# Substitutions in a nanobody designed against Elongin-B

The target is the ubiquitin-like domain of rat Elongin-B.

Target sequence: MDVFLMIRRHKTTIFTDAKESSTVFELKRIVEGILKRPPEEQRLYKDDQLLDDGKTLGECGFTSQTARPQAPATVGLAF

Starting nanobody, numbered sequentially rather than by an antibody scheme: EVQLLESGGGEVQPGGSLRLSCAASGFTVSSYAMSWYRQAPGKQREWVSTILSSGATEYAESVKGRFTISRDNAKNTLYLQMSSLRAEDTAVYYCARSEGGNVVLLDGDGMVWGQGTLVTVKP

Structure prediction before any mutation:
């Protein structure tokens, strides 16, 4: 089950996919690979809700039905 | 050696259509996130569209519904089908491959670039 994400911080946008079963921490590792900031410096959000590292993307509400290829879900990013 | 070679640019009237091609060598197109960018005279380069290795696509809001990104894996070629062209679409269009594999930073950092192909939409 793939989910499709736009990870946004200010003017910066990352487009990628991930497994619904992957964790928020694993998504932070993807962000680290492209933006060079470690997961402990990152905060990820769905709308206004801070996401916990140990939860899966599916548990956070990112599902293959809501984060679709033609309508990716937005993940907020702060440092 | 990784190379990207764009073609298909030219002059077109408003409302017209063009298909851009990007022949890739030195890597497999379907294994990377592939993108189109454009740069109008005097403006910053802007993201147009991306296709991920999965085949998922996304578009800049200014081109949604008018442009279609695709690829032909047998020909190792990326395409951009442009329709309903407008004067503001006039730009040099660049094919780009993400160095981050299947992850794209939309500002264009970390890309391997082609040489560009000019699209001119005459009023």
């Amino acid at each position: 089950m793939d989910v499709f994400l736009m990870i946004r911080r200010h003017k910066t946008t990352i487009f990628t996919d991930a497994k619904e079963s992957s964790t928020v921490f694993e998504l932070k590792r993807i962000v680290e690979g492209i933006l060079k900031r470690p997961p402990e410096e990152q905060r990820l959000y769905k709308d206004d809700q801070l996401l916990d590292d140990g939860k899966t993307l599916g548990e956070c509400g990112f599902t293959s039905q809501t984060a679709r290829p033609q309508a990716p879900a937005t993940v907020g990013l702060a440092f | 050696e990784v190379q990207l070679l764009e073609s298909g640019g030219g002059e077109v009237q408003p409302g017209g259509s063009l298909r851009l091609s990007c022949a890739a060598s030195g890597f497999t197109v379907s294994s990377y996130a592939m993108s189109w960018y454009r740069q109008a005279p005097g403006k910053q380069r802007e993201w147009v569209s991306t296709i991920l290795s999965s085949g998922a696509t996304e578009y800049a809001e200014s081109v949604k519904g008018r442009f279609t990104i695709s690829r032909d894996n047998a020909k190792n070629t990326l395409y951009l089908q442009m329709s309903s062209l407008r004067a503001e679409d006039t730009a040099v269009y660049y094919c780009a491959r993400s160095e981050g594999g299947n992850v794209v930073l939309l500002d264009g950092d970390g890309m391997v670039w082609g040489q560009g192909t000019l699209v001119t939409v005459k009023p």

All structures and binding effects described here are computed, and none has been measured.

## 1. E58I

The CDR2 substitution E58I in the binder leaves predicted binding about as it is. The glutamate lies against target M6, F15 and P72, whereas isoleucine keeps only F15. Those extra contacts and the negative charge seem to bring little net benefit. The starting sequence remains the working design.

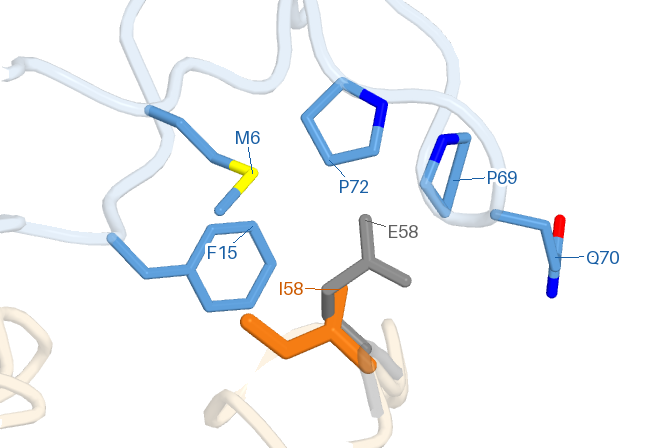
Binder E58I, with the old side chain in gray, the new one in orange, and target residues including M6, F15 and P72 in blue. Throughout, dashed lines are the polar contacts of just the one model drawn; the text counts only contacts that most of the models share.

## 2. L52R

Owing to L52R, the modelled complex weakens. This CDR2 leucine rests across F15, T16 and D17 of a target strand. Arginine might look like a partner for D17, but the mutant cannot be placed reliably, and a long, charged side chain is probably a poor substitute for compact nonpolar packing. Leucine stays.

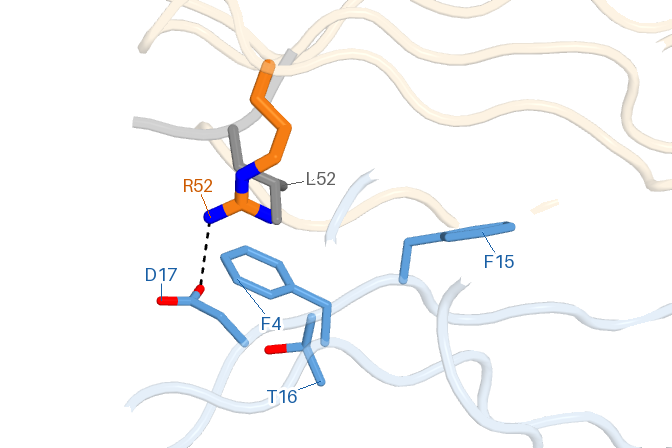
Binder L52R beside target F4, F15, T16 and D17.

## 3. L52D and S54G

Together, L52D and S54G appear detrimental to predicted binding. They remove both the leucine's packing and the hydrogen bond from nearby binder S54 to target D17, and the resulting geometry is uncertain. Aspartate could repel D17 and glycine could loosen CDR2, but their effects cannot be separated. Neither is kept.

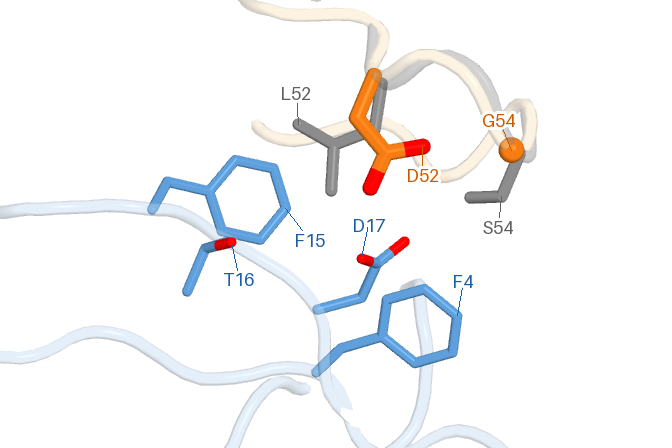
Binder L52D and S54G laid onto the earlier design's pose, with target F4, F15, T16 and D17.

## 4. E58R and L106Y

Combining E58R with L106Y lowers predicted affinity, and the pair is dropped. In the working design, E58 meets target M6, F15 and P72, while L106 in CDR3 lies against target T13 and shares a main-chain hydrogen bond with it. Both replacements are bulkier and may crowd these sites, although no dependable structure shows which is responsible.

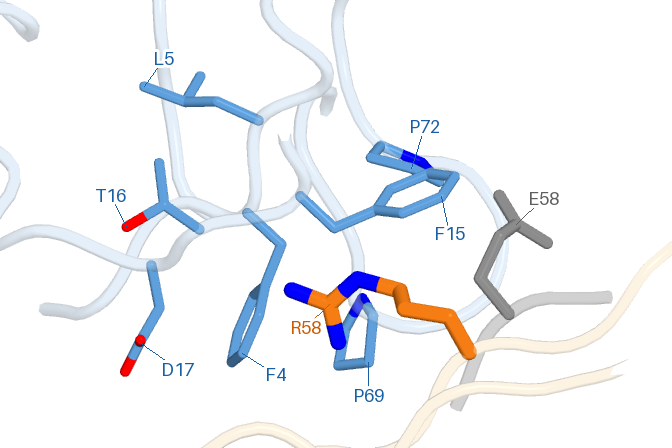
Binder E58R with surrounding target residues, including F4, F15, P69 and P72.

## 5. T50I and E58K

With T50I and E58K, the binder is expected to be looser than the working design. Both original CDR2 residues touch target F15, so the mutant removes a hydroxyl and reverses a charge around the same ring. Its own contacts are unresolved, and it is set aside. A positive charge at 58 has again fared poorly, but again alongside another substitution.

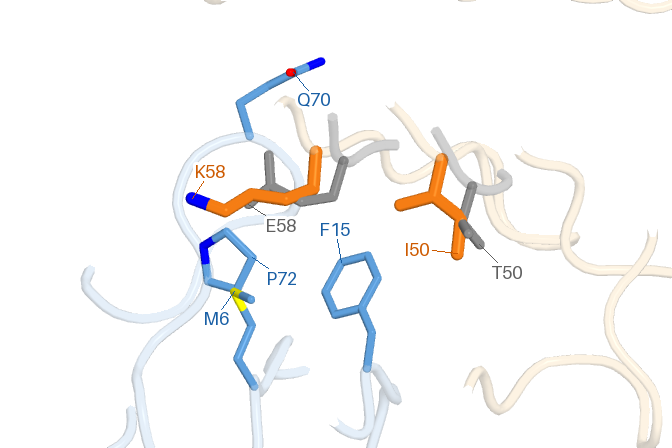
Binder T50I and E58K near target M6, F15, Q70 and P72.

## 6. S54I

The CDR2 substitution S54I weakens predicted binding. Serine hydrogen-bonds to target D17, which isoleucine cannot do. The mutant has no trustworthy placement, but a branched hydrocarbon next to a carboxylate would plausibly hinder its hydration while offering nothing in return. Serine is retained.

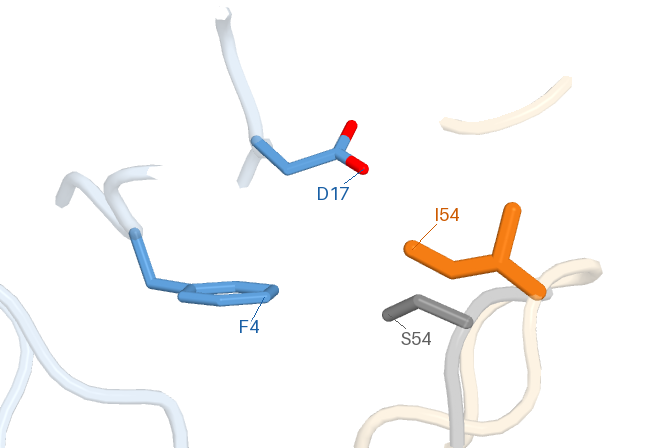
Binder S54I next to target F4 and D17.

## 7. G100F

Owing to G100F, the modelled complex strengthens greatly. The CDR3 glycine makes no lasting contact with the target, whereas phenylalanine reaches I34 on a target helix. Binder V103 and L105 already touch that isoleucine, so the ring probably enlarges an existing hydrophobic cluster. Replacing glycine may also make the loop less flexible. G100F enters the working design.

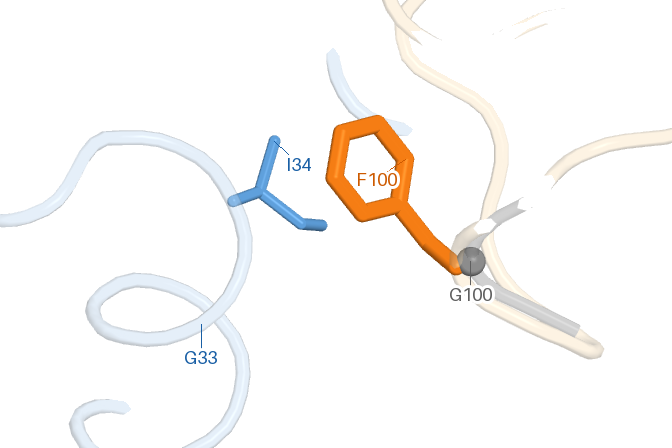
Binder G100F beside target G33 and I34.

## 8. V103H and V104D

The pair V103H and V104D appears severely detrimental to computed binding and is discarded. In CDR3, V103 sits against target T16, I30 and I34, and the V104 backbone hydrogen-bonds to that of target F15. No clear binding mode emerges for the mutant. Burying polar or charged groups in this largely nonpolar region is probably costly, though either substitution could dominate.

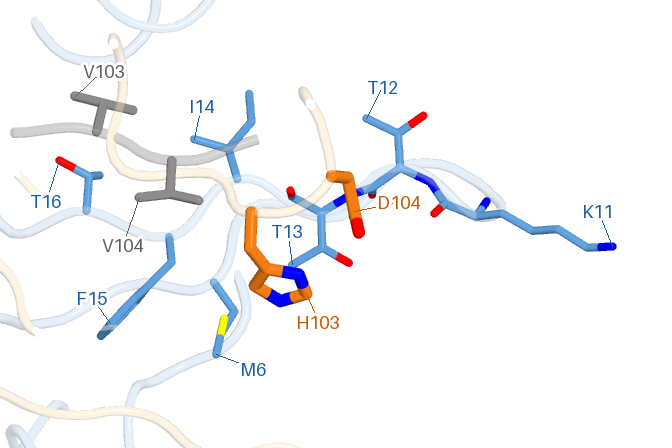
Binder V103H and V104D laid onto the earlier design's pose, with target M6 and K11 through T16.

## 9. L106S

L106S sharply reduces predicted affinity. The leucine both pairs its backbone with target T13 and packs against that residue. Serine could in principle keep the hydrogen bond, yet the mutant does not settle convincingly on the target. The larger nonpolar side chain may be needed to shield and steady the pairing, and it stays in the working design.

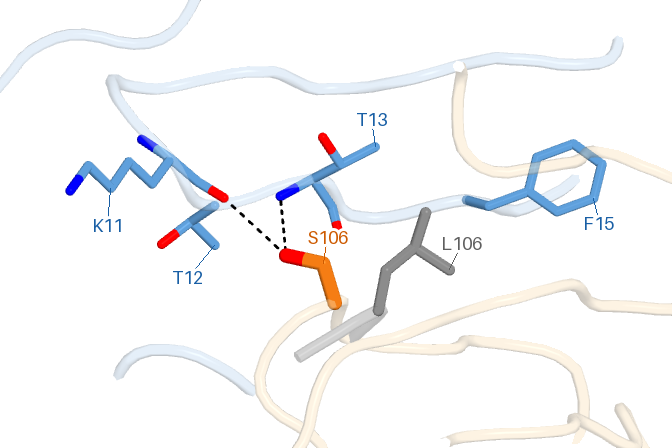
Binder L106S with target K11, T12, T13 and F15.

## 10. V104M

With V104M, the binder is expected to be far looser than the working design. The main-chain hydrogen bond to target F15 survives, but neighbouring binder L105 loses its contact with target L35. Valine's short, branched shape favors an extended backbone, and the longer methionine may shift this part of CDR3. The visible change is small for so large a penalty, so this is at best a partial explanation. Valine is kept.

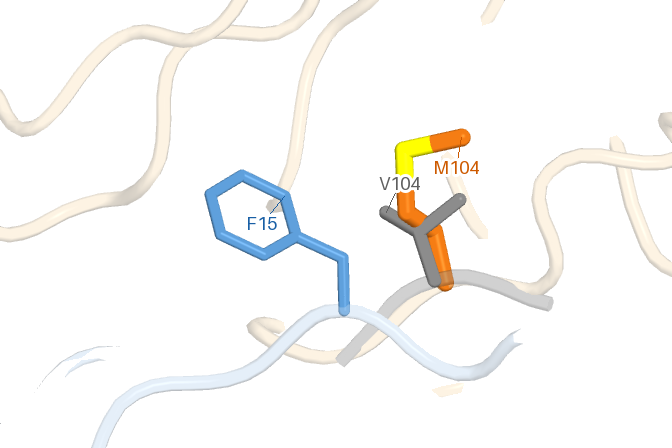
Binder V104M beside target F15.

## 11. T50N

The CDR2 substitution T50N greatly weakens predicted binding and is not carried forward. Threonine leans on target F15, while the asparagine's position cannot be established. Exchanging a branched, methyl-bearing side chain for a more polar amide probably gives the aromatic ring a poorer surface to rest on.

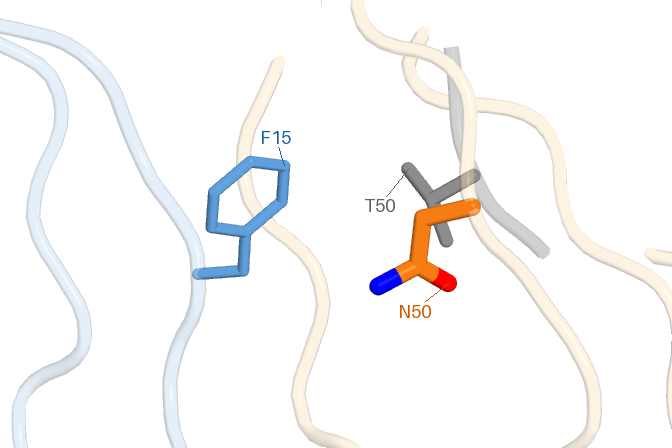
Binder T50N next to target F15.

## 12. F100L and D107N

Owing to F100L and D107N together, the modelled complex weakens. Leucine still reaches target I34, and binder residue 107, also in CDR3, has no persistent target contact in either form. Leucine may cover the helix less fully than the ring does, but an indirect effect of removing the charge at 107 cannot be excluded. The working design keeps F100 and D107.

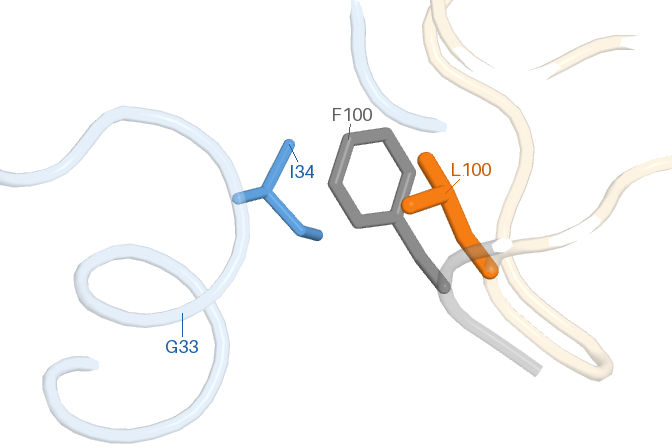
Binder F100L with target G33 and I34.

## 13. L52H

L52H appears strongly detrimental to predicted binding. In the current working design, the leucine touches target F4 as well as F15, T16 and D17. Histidine gives no reliable arrangement, and its flat, polar ring presumably suits this partly aromatic surface less well than an aliphatic group does. Leucine again stays.

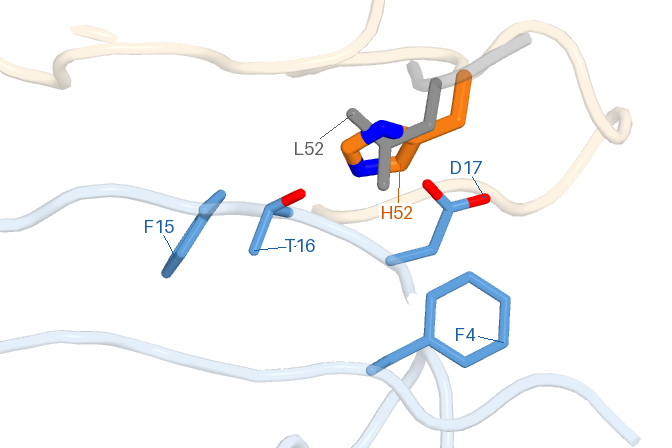
Binder L52H among target F4, F15, T16 and D17.

## 14. L105R

L105R improves predicted affinity. Arginine preserves the CDR3 leucine's contacts with target I34 and L35, and adjacent binder L106 gains a contact with target M6. The aliphatic stem of arginine can plausibly do the leucine's packing while the charged tip stays solvated. No salt bridge is seen, so the gain cannot be assigned to a specific charge pair. L105R joins G100F in the working design.

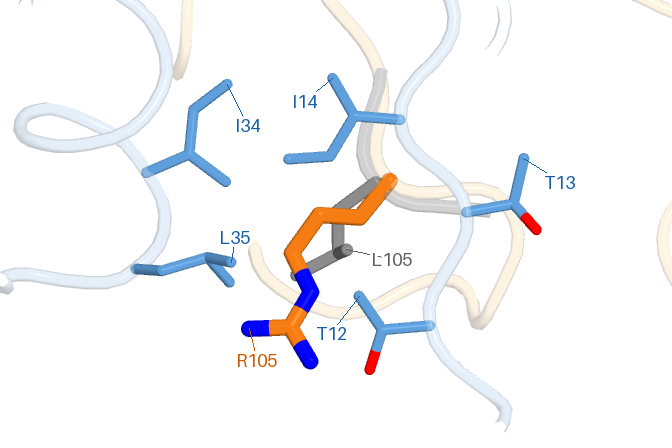
Binder L105R with target T12, T13, I14, I34 and L35.

## 15. E58N and V103A

With E58N and V103A, the binder is expected to be far tighter than the working design. Asparagine gives up target M6 and P72, keeps F15, and hydrogen-bonds to the backbone of target P69. Its neighbours now engage target Q70, binder T57 through a backbone hydrogen bond and binder Y59 through packing.

Meanwhile, alanine at 103 only grazes target I14, F15, T16 and I34, where valine sits firmly against T16, I30 and I34. Better seating of CDR2 on the target loop is an attractive explanation, but the smaller alanine might also let CDR3 settle, and neither substitution is tested alone. Both are carried forward.

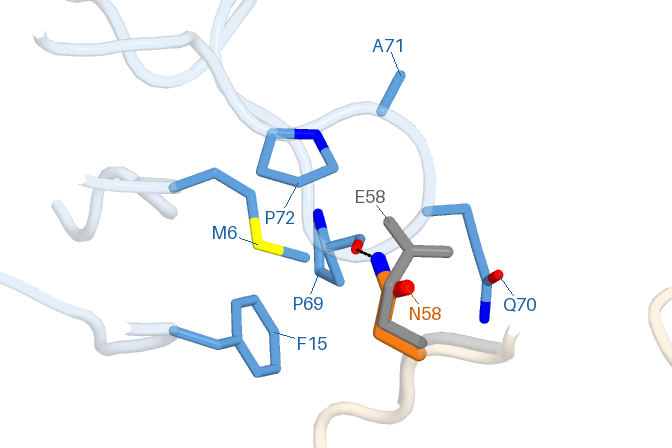
Binder E58N with target M6, F15 and P69 through P72.

## 16. L52W

The CDR2 substitution L52W greatly weakens predicted binding. Tryptophan holds on to target F4 and F15 but loses T16 and D17. Binder W47 and L106 come into contact with F15, while binder T50 leaves it and binder T57 and Y59 lose interactions with target Q70. The large ring seems to lever CDR2 out of position, suggesting that size matters here as well as hydrophobicity. The mutant is dropped.

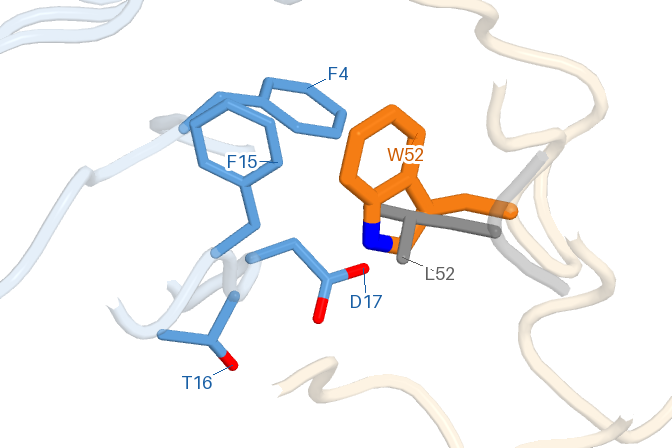
Binder L52W beside target F4, F15, T16 and D17.

## 17. N102M

Owing to N102M, the modelled complex weakens markedly. This CDR3 asparagine hydrogen-bonds to target D17 and, through its backbone, to target T16. Methionine makes neither bond and merely brushes F15, T16 and D17. The amide probably both satisfies the carboxylate and positions the binder's main chain. N102 is retained.

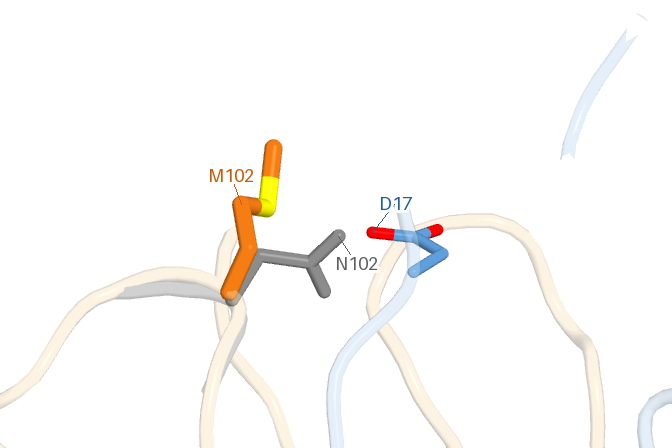
Binder N102M next to target D17.

## 18. R105A

R105A appears detrimental to predicted binding. Arginine lies along target I34 and L35, whereas alanine makes only glancing contact with T13, I14 and I34. Farther away, binder Y59 also loses target Q70. Since leucine and arginine both reach L35 and alanine does not, this position seems to need enough length to cover the helix. Arginine stays.

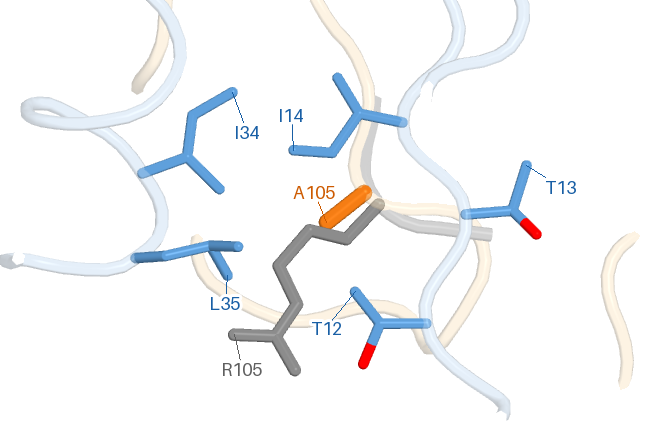
Binder R105A with target T12, T13, I14, I34 and L35.

## 19. N58W

N58W sharply lowers predicted affinity. Locally little seems amiss, since tryptophan keeps the contact with target F15 and the hydrogen bond to the P69 backbone, and adds P72. Elsewhere, binder W47 and L106 gain target F15, and binder A103 gains target T16. However, binder T50 and L52 both come away from F15, and L52 also leaves target D17. The bulky ring probably displaces CDR2 packing that is worth more than the new contacts, and asparagine is kept.

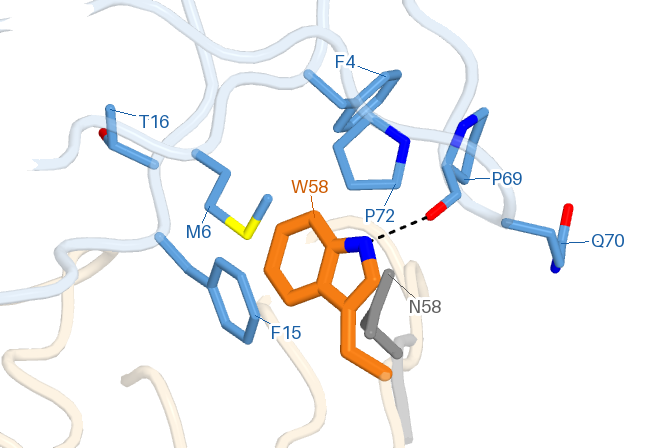
Binder N58W among target residues including F15, P69, Q70 and P72.

## The best design and what the target wants

The best design is mutant 15, which carries E58N, G100F, V103A and L105R and is predicted to bind far better than the starting nanobody.

Final sequence: EVQLLESGGGEVQPGGSLRLSCAASGFTVSSYAMSWYRQAPGKQREWVSTILSSGATNYAESVKGRFTISRDNAKNTLYLQMSSLRAEDTAVYYCARSEFGNAVRLDGDGMVWGQGTLVTVKP

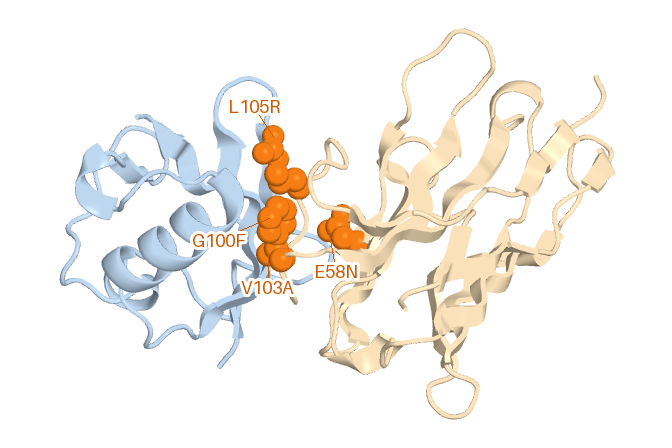
The whole final complex, with the target in pale blue, the binder in pale orange, and the side chains that differ from the start as orange spheres.

The predictions favor a binder whose CDR3 runs along the target strand from T13 to D17 and also covers the helix at I34 and L35. Binder V104 and L106 supply the backbone pairing, and their branched, nonpolar side chains appear to matter too. Position 102 does well with a short amide that can bond to target D17. Against the helix, the preference is for an aromatic ring at binder position 100 and a long side chain at 105, where arginine is the best of those tried.

In CDR2, the predictions favor threonine at 50 and leucine at 52 around target F15, with asparagine at 58 bonding to the target P69 backbone and binder T57 and Y59 engaging target Q70. The gain from introducing N58 is seen only together with a small alanine at 103. Serine is preferred to isoleucine at 54, although its hydrogen bond to target D17 is not among the final contacts.

They disfavor tryptophan at binder positions 52 and 58, charged or polar groups at 52, asparagine at 50, methionine at 102 or 104, and short side chains at 105 or 106. Added bulk helps where it reaches the target helix from a position with no steady contact, and it tends to hurt where it disturbs the fit around target F15.